How can an antibody grip a surface that mixes exposed hydrophobic side chains with serines and charged groups? Covering the former releases water favorably, but burying the latter costs energy unless they find new partners. A DUF4258 domain-containing protein from Spiroplasma poses this problem.

Target sequence: MSFYYKHKYGFSTHAIHRIKQRLNLKEEDEFKLKDIIIDMIDNSSYSFQTSKTIYIKSRKNDIYFVVDIITNTIITATKISPHKQLELLEKDV

Starting antibody Fv: VH: EVQLQQSGAELVKPGASVKLSCTASGFSSTLGVYHWVKQRPEQGLEWIGRINTMRGSIKYDPKFQGKATITADTSSNTAYLQLSSLTSEDTAVYYCARDNGMQYWGQGTTLTVSS VL: DIVLTQSQKFMSTSVGDRVSVTCKASQNIGNELAWYQQKPGQSPKALIYSASNRYSGVPDRFTGSGSGTDFTLTISNVQSEDLAEYFCQQLDSYPYTFGGGTKLEIK

Predicted starting complex, target first:
């Protein structure tokens, strides 16, 4: 990624709805909701990576945004315990 | 192995500028979040700012606004800290740190500002 | 700015003991707190993220606890190599401030 680039995130089918529900986001406008999600991702305090995926901590109950590194696509948000994190890192081949 | 390699020690005069570098190797992605931290004896650790290379966004502690400029070059896996209008208060060790969170730290660069 | 207060600047302990380093935030930061170890002449080493989660390779005698404003790093079965300064850092809001540090001495 070049240093000048303003990043474009894609959202997979259903990702916005899933994230809204799991994080209990109140915004109803889809464009504003995308901006909220991207801002949460940009300002996350913690992430971990496998070779294909970046897991970006939300501020709620071990819920992580799941982002495909290759396509820069936000796929979902899901609970990832510390134990599950270790499993994901160990199985990354 | 994961490594952050920082540029070598600098001895500079007041009023000058300096650009410090931090090169990442062994990470699974060229995209990450680089933080810069200043440490002076007896002053502890001060967070300067960070660059998120996934989005190209930069945040600074307001105390360093205008003093510090953080940039990155993802093609070389390198983050930079430029410090301008140097004074004796800028004499410190400067660390870079990178995700996961701030897990990985460089070895530090000693900057000495002396007339 | 969120102020992190580590009320004890120096602590002394002995090998085999249990010691607790405290960190108090000036406002609620949830679990957005990290702990670092800095041995003399070395870079900081990350111990704990999100208040209580150990990084891989960190010995299990290091335990983080707390949430909100009051946080503790507990070192059980202290070893001679644990001689270091310990810092907390909040990552709830910019700027990501550090505590003033606690120097642990081994008698």
């Amino acid at each position: 990624m070049s240093f000048y680039y303003k990043h474009k995130y894609g959202f997979s089918t259903h990702a916005i709805h899933r994230i809204k529900q799991r994080l209990n986001l109140k915004e109803e406008d889809e464009f504003k909701l995308k901006d909220i999600i991207i801002d949460m991702i940009d300002n996350s305090s913690y992430s971990f990576q496998t070779s294909k995926t970046i897991y970006i901590k939300s501020r709620k109950n071990d819920i992580y945004f799941v982002v495909d590194i290759i396509t820069n696509t936000i796929i979902t948000a899901t609970k990832i315990s510390p134990h599950k994190q270790l499993e994901l890192l160990e199985k990354d081949v | 192995e994961v490594q952050l390699q920082q540029s070598g020690a600098e001895l500079v005069k007041p009023g000058a500028s300096v650009k410090l570098s931090c090169t990442a190797s062994g990470f699974s992605s060229t995209l990450g979040v680089y933080h810069w931290v200043k440490q002076r004896p007896e002053q502890g650790l001060e967070w300067i700012g960070r660059i998120n290379t996934m989005r190209g966004s930069i945040k600074y502690d307001p105390k360093f606004q205008g003093k510090a400029t953080i940039t990155a070059d993802t093609s070389s896996n390198t983050a930079y800290l430029q410090l301008s209008s140097l004074t004796s208060e800028d004499t410190a060790v400067y660390y870079c740190a990178r995700d996961n969170g701030m897990q990985y730290w460089g070895q530090g660069t000693t900057l000495t500002v002396s007339s | 700015d969120i102020v992190l207060t580590q009320s004890q600047k120096f602590m002394s302990t002995s090998v085999g003991d249990r010691v607790s380093v405290t960190c108090k935030a000036s406002q609620n930061i949830g679990n957005e707190l990290a702990w670092y170890q800095q041995k003399p002449g070395q870079s900081p080493k990350a111990l704990i993220y999100s208040a209580s989660n150990r990084y891989s390779g960190v010995p299990d005698r290091f335990t983080g606890s707390g949430s909100g404003t009051d946080f503790t790093l507990t070192i059980s079965n202290v070893q001679s190599e644990d001689l270091a300064e310990y810092f907390c850092q909040q990552l709830d809001s910019y700027p990501y401030t550090f505590g003033g540090g606690t120097k642990l001495e081994i008698k």

All structures and binding effects here are computed; none are measured. Numbering is sequential along each chain.

## Mutant 1

We begin with heavy-chain Asn100Phe and light-chain Tyr94Phe. The asparagine, in CDR-H3, rests against target Tyr46, Ser47 and Phe48, and the light-chain tyrosine hydrogen-bonds to target Asn43. In silico, affinity improves, making this the baseline.

Heavy-chain Phe100 reaches target Ile41 and Ile56, and its backbone hydrogen-bonds to Ser47. Light-chain Phe94 loses its bond. Added hydrophobic burial plausibly outweighs that loss, though neither mutation is tested alone.

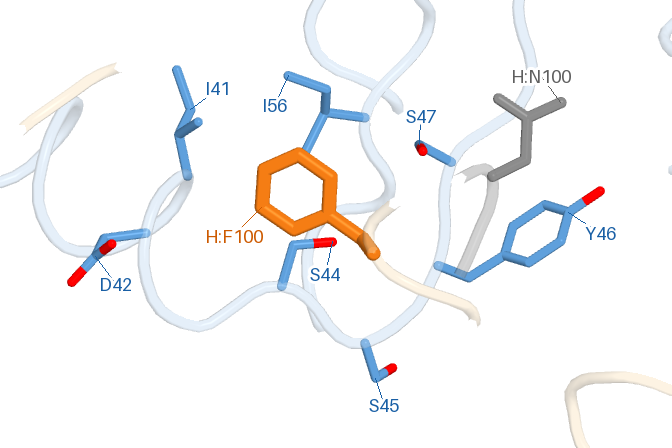
Heavy-chain Asn100Phe overlaid near target Ile41 and Ile56, with the old side chain gray, the new orange and target residues blue. The close-ups each come from a single predicted structure, whose polar contacts are dashed; some don't hold up in repeat predictions, and the text doesn't count them.

## Mutant 2

Heavy-chain Gly101Pro accompanies light-chain Tyr49His/Tyr96Phe. The glycine grazes target Ser45 through Ser47. Light-chain Tyr49 contacts target Tyr46 and hydrogen-bonds to Gln85, while light-chain Tyr96 makes only glancing contact. The model suggests much lower affinity.

The histidine keeps target Tyr46 but loses Gln85, the proline meets Ser45, and heavy-chain Phe100 loses target Ile41 and Ser44. Proline may distort CDR-H3, although the lost bond could also matter.

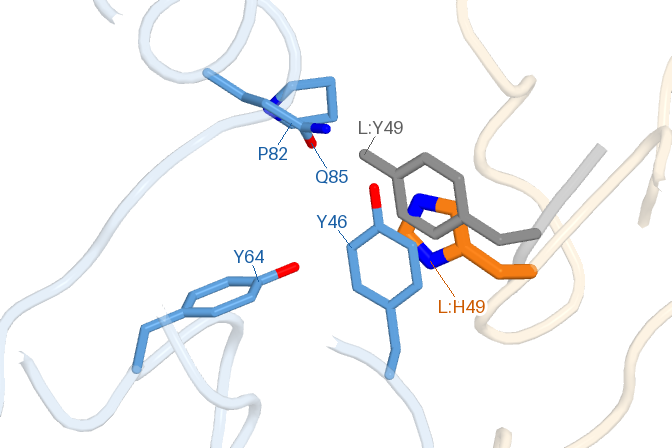
Light-chain Tyr49His near target Tyr46 and Gln85.

## Mutant 3

Heavy-chain Phe27Ala/Arg55Asn/Asp99Pro replaces an arginine lying against target Ile38 and Asp42, and two residues that skim Gln49. The variant looks like neither a better nor a worse binder in the model, so the baseline stands.

Heavy-chain Asn55 hydrogen-bonds to target Asp42, perhaps compensating for the arginine's packing. The other positions have little contact to lose.

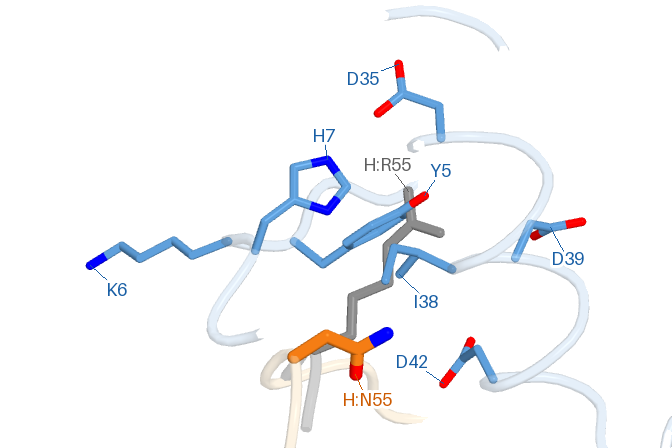
Heavy-chain Arg55Asn near target Ile38 and Asp42.

## Mutant 4

Heavy-chain Phe100Tyr adds a hydroxyl to the ring lodged among target Ile41, Tyr46 and Ile56. The binder is predicted to hold the target more firmly, and becomes the baseline.

The ring keeps most of its packing and gains a hydrogen bond to the backbone of target Ile41. Bonds to target Gln49 and Lys57 appear elsewhere. Tyrosine probably suits a hydrophobic site with a polar backbone group within reach.

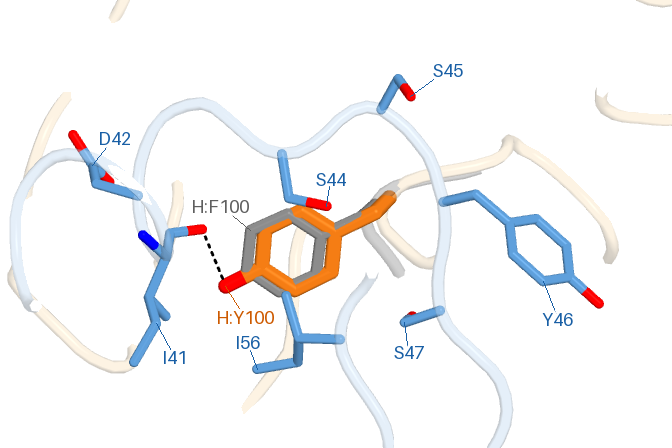
Heavy-chain Phe100Tyr near target Ile41, Tyr46 and Ile56.

## Mutant 5

Heavy-chain Tyr100Ile replaces that ring, while light-chain Tyr49Lys/Asn53Gly changes the partners of target Tyr46, Gln85 and Pro82. The combination is predicted to impair binding severely.

The isoleucine no longer reaches target Ile41, and the glycine leaves Pro82. The lysine preserves the contacts with target Tyr46 and Gln85, making it a less obvious cause.

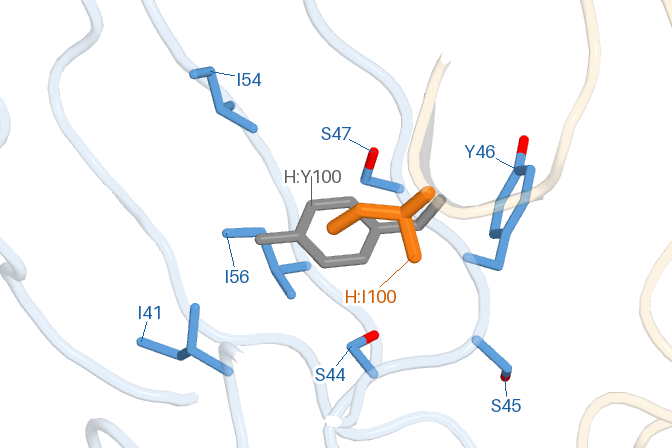
Heavy-chain Tyr100Ile near target Ile41 and Ile56.

## Mutant 6

Next come heavy-chain Met54Arg and light-chain Tyr55Phe/Asp92Tyr. The old residues touch target Tyr9, Tyr46 and, faintly, Arg59, respectively. The design is expected to rank below the baseline as a binder.

Heavy-chain Arg54 leaves target Tyr9 for Ile54. Light-chain Phe55 retains target Tyr46, and the light-chain Tyr92 backbone bonds to target Arg59. A charge beside isoleucine may be costly, but hydrogen bonds to target Gln49 and Ile41 also disappear, leaving the cause uncertain.

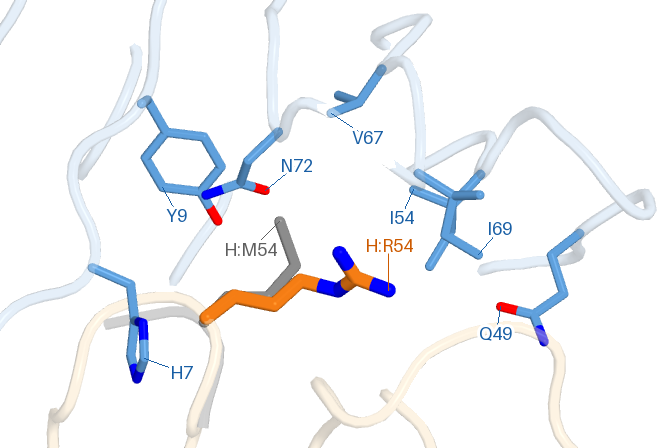
Heavy-chain Met54Arg near target Tyr9 and Ile54.

## Mutant 7

Heavy-chain Tyr100Ile now appears alone, removing the side chain that packs against and bonds to target Ile41. Computed affinity declines sharply relative to the baseline.

Isoleucine still touches target Ser44 through Ser47 and Ile56, but misses Ile41. Hydrophobicity alone seems insufficient, since a short, branched side chain lacks a ring's reach and flat face. This mutation could by itself account for mutant 5.

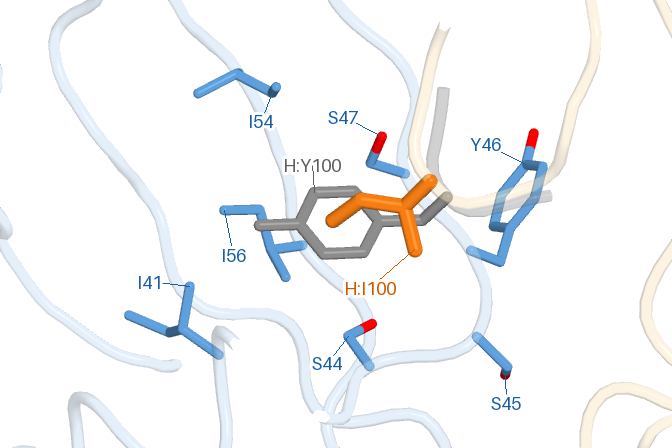
Heavy-chain Tyr100Ile near target Ile41, Ser47 and Ile56.

## Mutant 8

Heavy-chain Arg55Leu joins light-chain Glu32Thr/Asp92Tyr. In the baseline, the arginine touches target His7 and Ile38 and forms salt bridges with Asp39 and Asp42. The glutamate pairs with target Lys57 and Arg59 and bonds to Ser45; the light-chain aspartate grazes target Arg59. The model suggests higher affinity, and all three mutations carry forward.

Leucine nestles among target Tyr9, Ile38, Ile41 and Asp42. Threonine meets target Ser45, and the new tyrosine's backbone bonds to Arg59. Nonpolar burial may repay the lost salt bridges, which often contribute little when exposed to water. Heavy-chain Tyr100 also loses its bond to target Ile41, so that bond appears dispensable here.

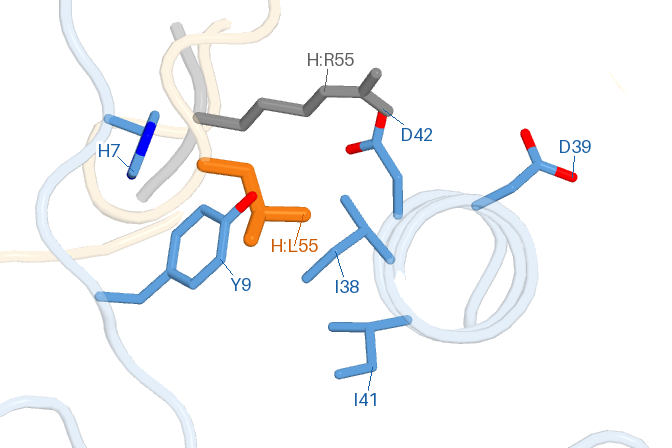
Heavy-chain Arg55Leu near target Tyr9, Ile38 and Ile41.

## Mutant 9

Heavy-chain Leu31Ile/Leu55Ser/Gly101Glu alters a leucine touching target Lys8 and Asn72, the newly installed leucine, and the glycine beside target Ser45 through Ser47. Binding is predicted to suffer greatly.

The pose shifts. Heavy-chain Ile31 only brushes target Ile69, the serine keeps just target Tyr9, and the glutamate presses against target Tyr46. Lost hydrophobic packing and crowding at the former glycine are both plausible causes.

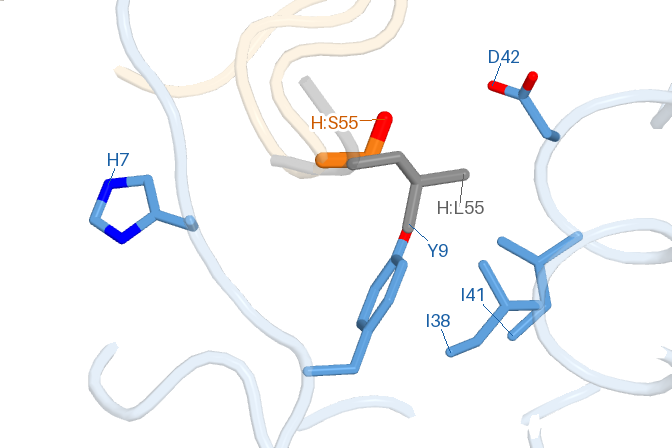
Heavy-chain Leu55Ser near target Tyr9, Ile38 and Ile41.

## Mutant 10

Consider heavy-chain Ile58Leu/Tyr100Gln with light-chain Ser50Gln. The isoleucine pairs backbone to backbone with target Phe3 and lies against Phe3 and Tyr5. The tyrosine spans target Ile41 and Ile56, and the serine skims Tyr46 and Lys57. As modelled, this binder ranks below the baseline.

Heavy-chain Leu58 loses the pairing, and heavy-chain Gln100 bonds to target Ser47 but leaves both isoleucines. New packing of light-chain Gln50 against target Tyr46 and Lys57 apparently cannot compensate.

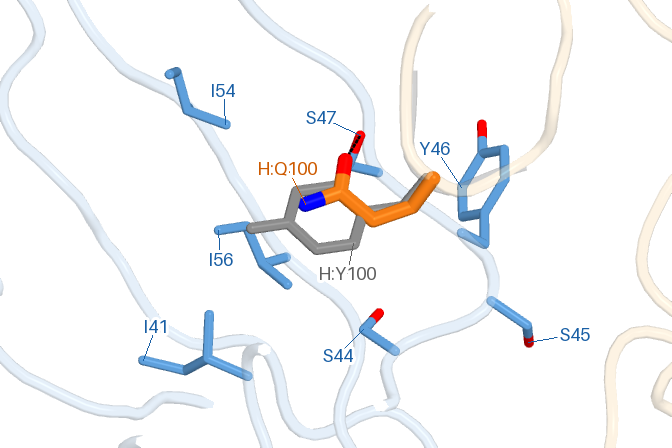
Heavy-chain Tyr100Gln near target Ile41, Ser47 and Ile56.

## Mutant 11

Light-chain Thr32Val/Tyr55Ile/Tyr96Thr changes residues that respectively contact target Ser45, contact Tyr46 and graze Asp42 through Ser44. In silico, affinity is on par with the baseline, which is retained.

The isoleucine maintains contact with target Tyr46, while the valine and threonine contribute little. These positions seem tolerant, although a new salt bridge from heavy-chain Lys59 to target Asp42 could mask losses.

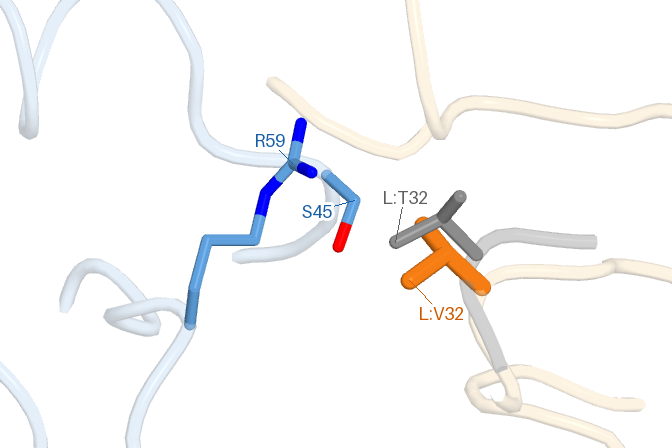
Light-chain Thr32Val near target Ser45 and Arg59.

## Mutant 12

Heavy-chain Arg50Met/Ile58Thr comes with light-chain Asn53Ser. The arginine holds target Asp42 by a salt bridge and a hydrogen bond to its backbone. The isoleucine lies along target Phe3 and Tyr5, and the asparagine grazes Pro82. The model puts affinity far lower than before.

Methionine scarcely reaches target Asp42 and cannot replace those polar bonds, while the threonine and serine make no lasting contact. Either heavy-chain loss could explain the drop.

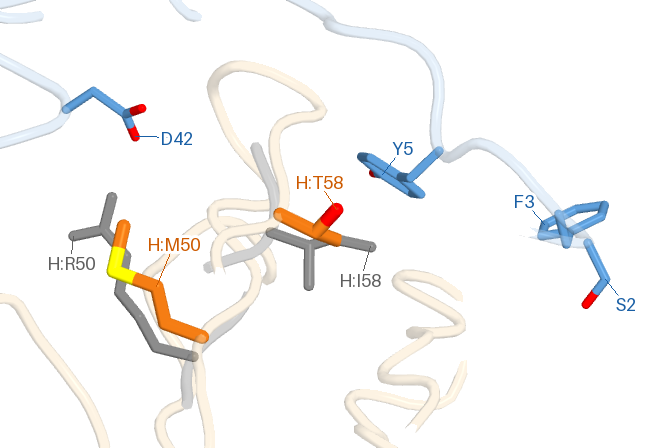
Heavy-chain Arg50Met/Ile58Thr near target Phe3, Tyr5 and Asp42.

## Mutant 13

Heavy-chain Ser28Phe enlarges a CDR-H1 residue resting on target Ser51. The variant's predicted binding looks neither better nor worse, and the serine stays.

Phenylalanine covers target Gln49 through Ser51 and bonds to Gln49 through its backbone, while heavy-chain Met54 loses target Tyr9. These changes may cancel: a larger local footprint need not mean a better interface.

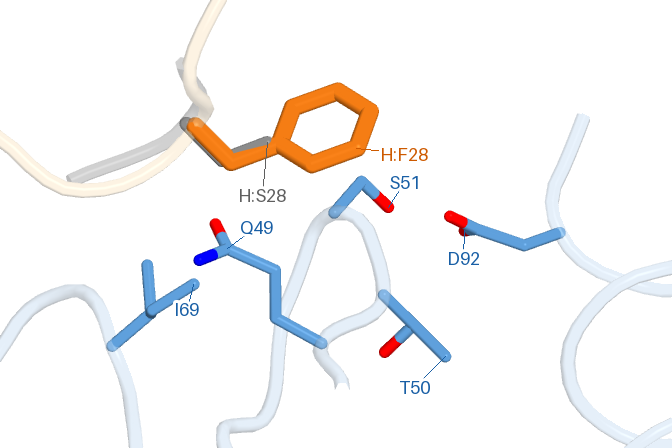
Heavy-chain Ser28Phe near target Gln49, Thr50 and Ser51.

## Mutant 14

Heavy-chain Gly56Tyr is paired with light-chain Tyr49Arg. The glycine shares a backbone hydrogen bond with target Tyr5, and the light-chain tyrosine engages target Tyr46 and Gln85. The binder is predicted to hold the target about as firmly, and neither mutation is kept.

Heavy-chain Tyr56 exchanges the backbone bond for packing against target Tyr5 and Lys6, possibly an even trade. The arginine reproduces both contacts of the residue it replaces.

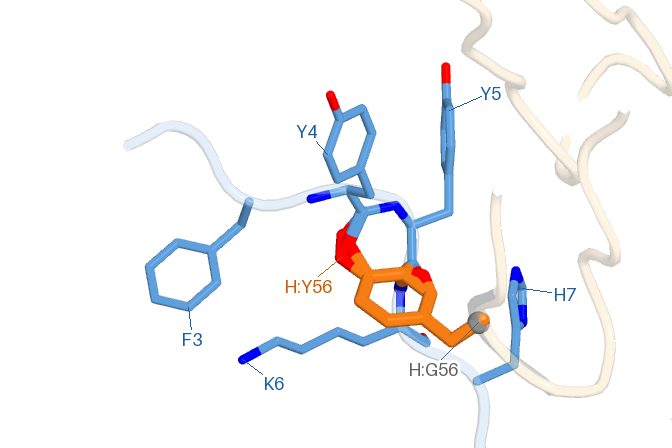
Heavy-chain Gly56Tyr near target Tyr5 and Lys6.

## Mutant 15

Light-chain Thr32Glu/Tyr92Asp restores the starting residues at positions now touching target Ser45 and Arg59. This makes essentially no difference to predicted binding, so the baseline stands.

The glutamate regains its hydrogen bond to target Ser45 and its salt bridge with Arg59, without evident net benefit. Because only heavy-chain Arg55Leu remains from mutant 8, that mutation probably supplies the earlier gain.

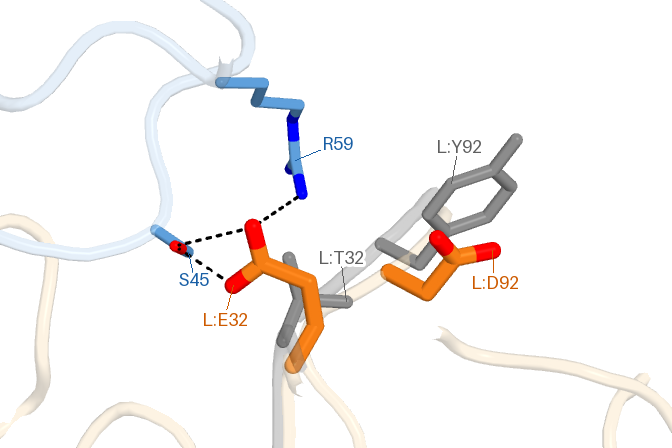
Light-chain Thr32Glu/Tyr92Asp near target Ser45 and Arg59.

## Mutant 16

Heavy-chain Tyr100Leu/Gly101Arg and light-chain Tyr49Thr replace three neighbors of target Tyr46, including the partners of Ile41 and Gln85. The design is expected to rank far below the baseline as a binder.

No reliable bound arrangement emerges, so contacts cannot explain the result. Removing the CDR-H3 ring while adding a bulky charge beside it may disrupt the loop's fit.

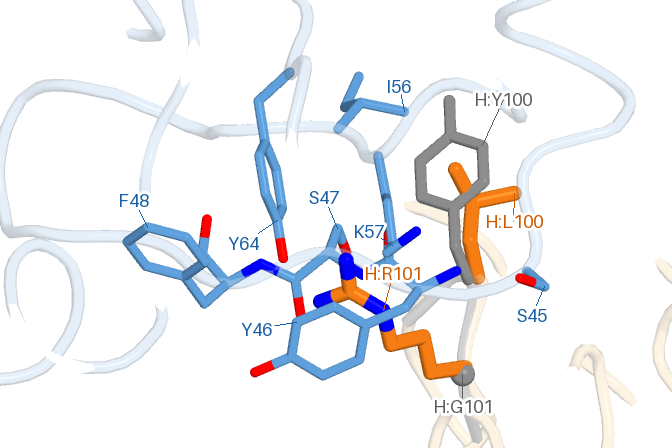
Heavy-chain Tyr100Leu/Gly101Arg laid onto the baseline pose near target Tyr46, Ser47 and Ile56.

## What the target wants

The best design is mutant 8, with a confidently modelled interface and far better predicted binding than the start. It carries heavy-chain Arg55Leu/Asn100Tyr and light-chain Glu32Thr/Asp92Tyr/Tyr94Phe.

Final sequence: VH: EVQLQQSGAELVKPGASVKLSCTASGFSSTLGVYHWVKQRPEQGLEWIGRINTMLGSIKYDPKFQGKATITADTSSNTAYLQLSSLTSEDTAVYYCARDYGMQYWGQGTTLTVSS VL: DIVLTQSQKFMSTSVGDRVSVTCKASQNIGNTLAWYQQKPGQSPKALIYSASNRYSGVPDRFTGSGSGTDFTLTISNVQSEDLAEYFCQQLYSFPYTFGGGTKLEIK

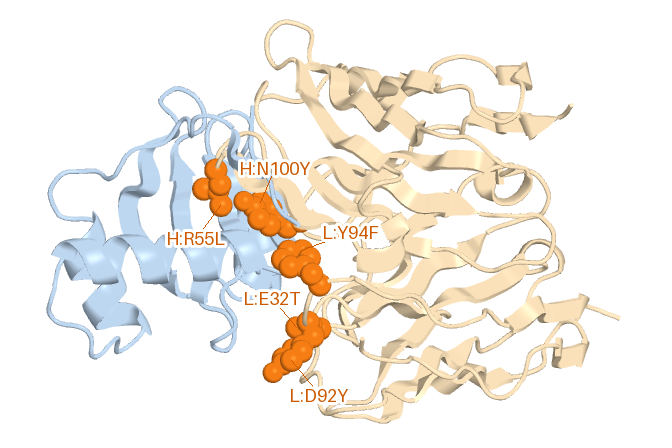
The final complex, with the target pale blue, the binder pale orange and side chains that differ from the start as orange spheres.

The predictions favor two heavy-chain side chains converging on target Ile41. Heavy-chain position 100 calls for an aromatic ring, preferably tyrosine, that also reaches target Ile56. Heavy-chain position 55 does best with a nonpolar leucine against target Tyr9 and Ile38, despite the nearby aspartates.

On less direct evidence, they favor keeping heavy-chain Arg50 paired with target Asp42, heavy-chain Ile58 along the target's Phe3 strand, and glycine at heavy-chain 101. Light-chain position 49 appears to suit a side chain long enough to touch target Tyr46 and hydrogen-bond to Gln85, such as tyrosine or arginine. Light-chain positions 32 and 92 allow more freedom.

The clearest thing to avoid is a short, branched replacement for the heavy-chain ring at 100. Every combination that replaces heavy-chain Gly101 also fares much worse, while extra bulk at heavy-chain 28 or a restored salt bridge to target Arg59 brings no predicted gain.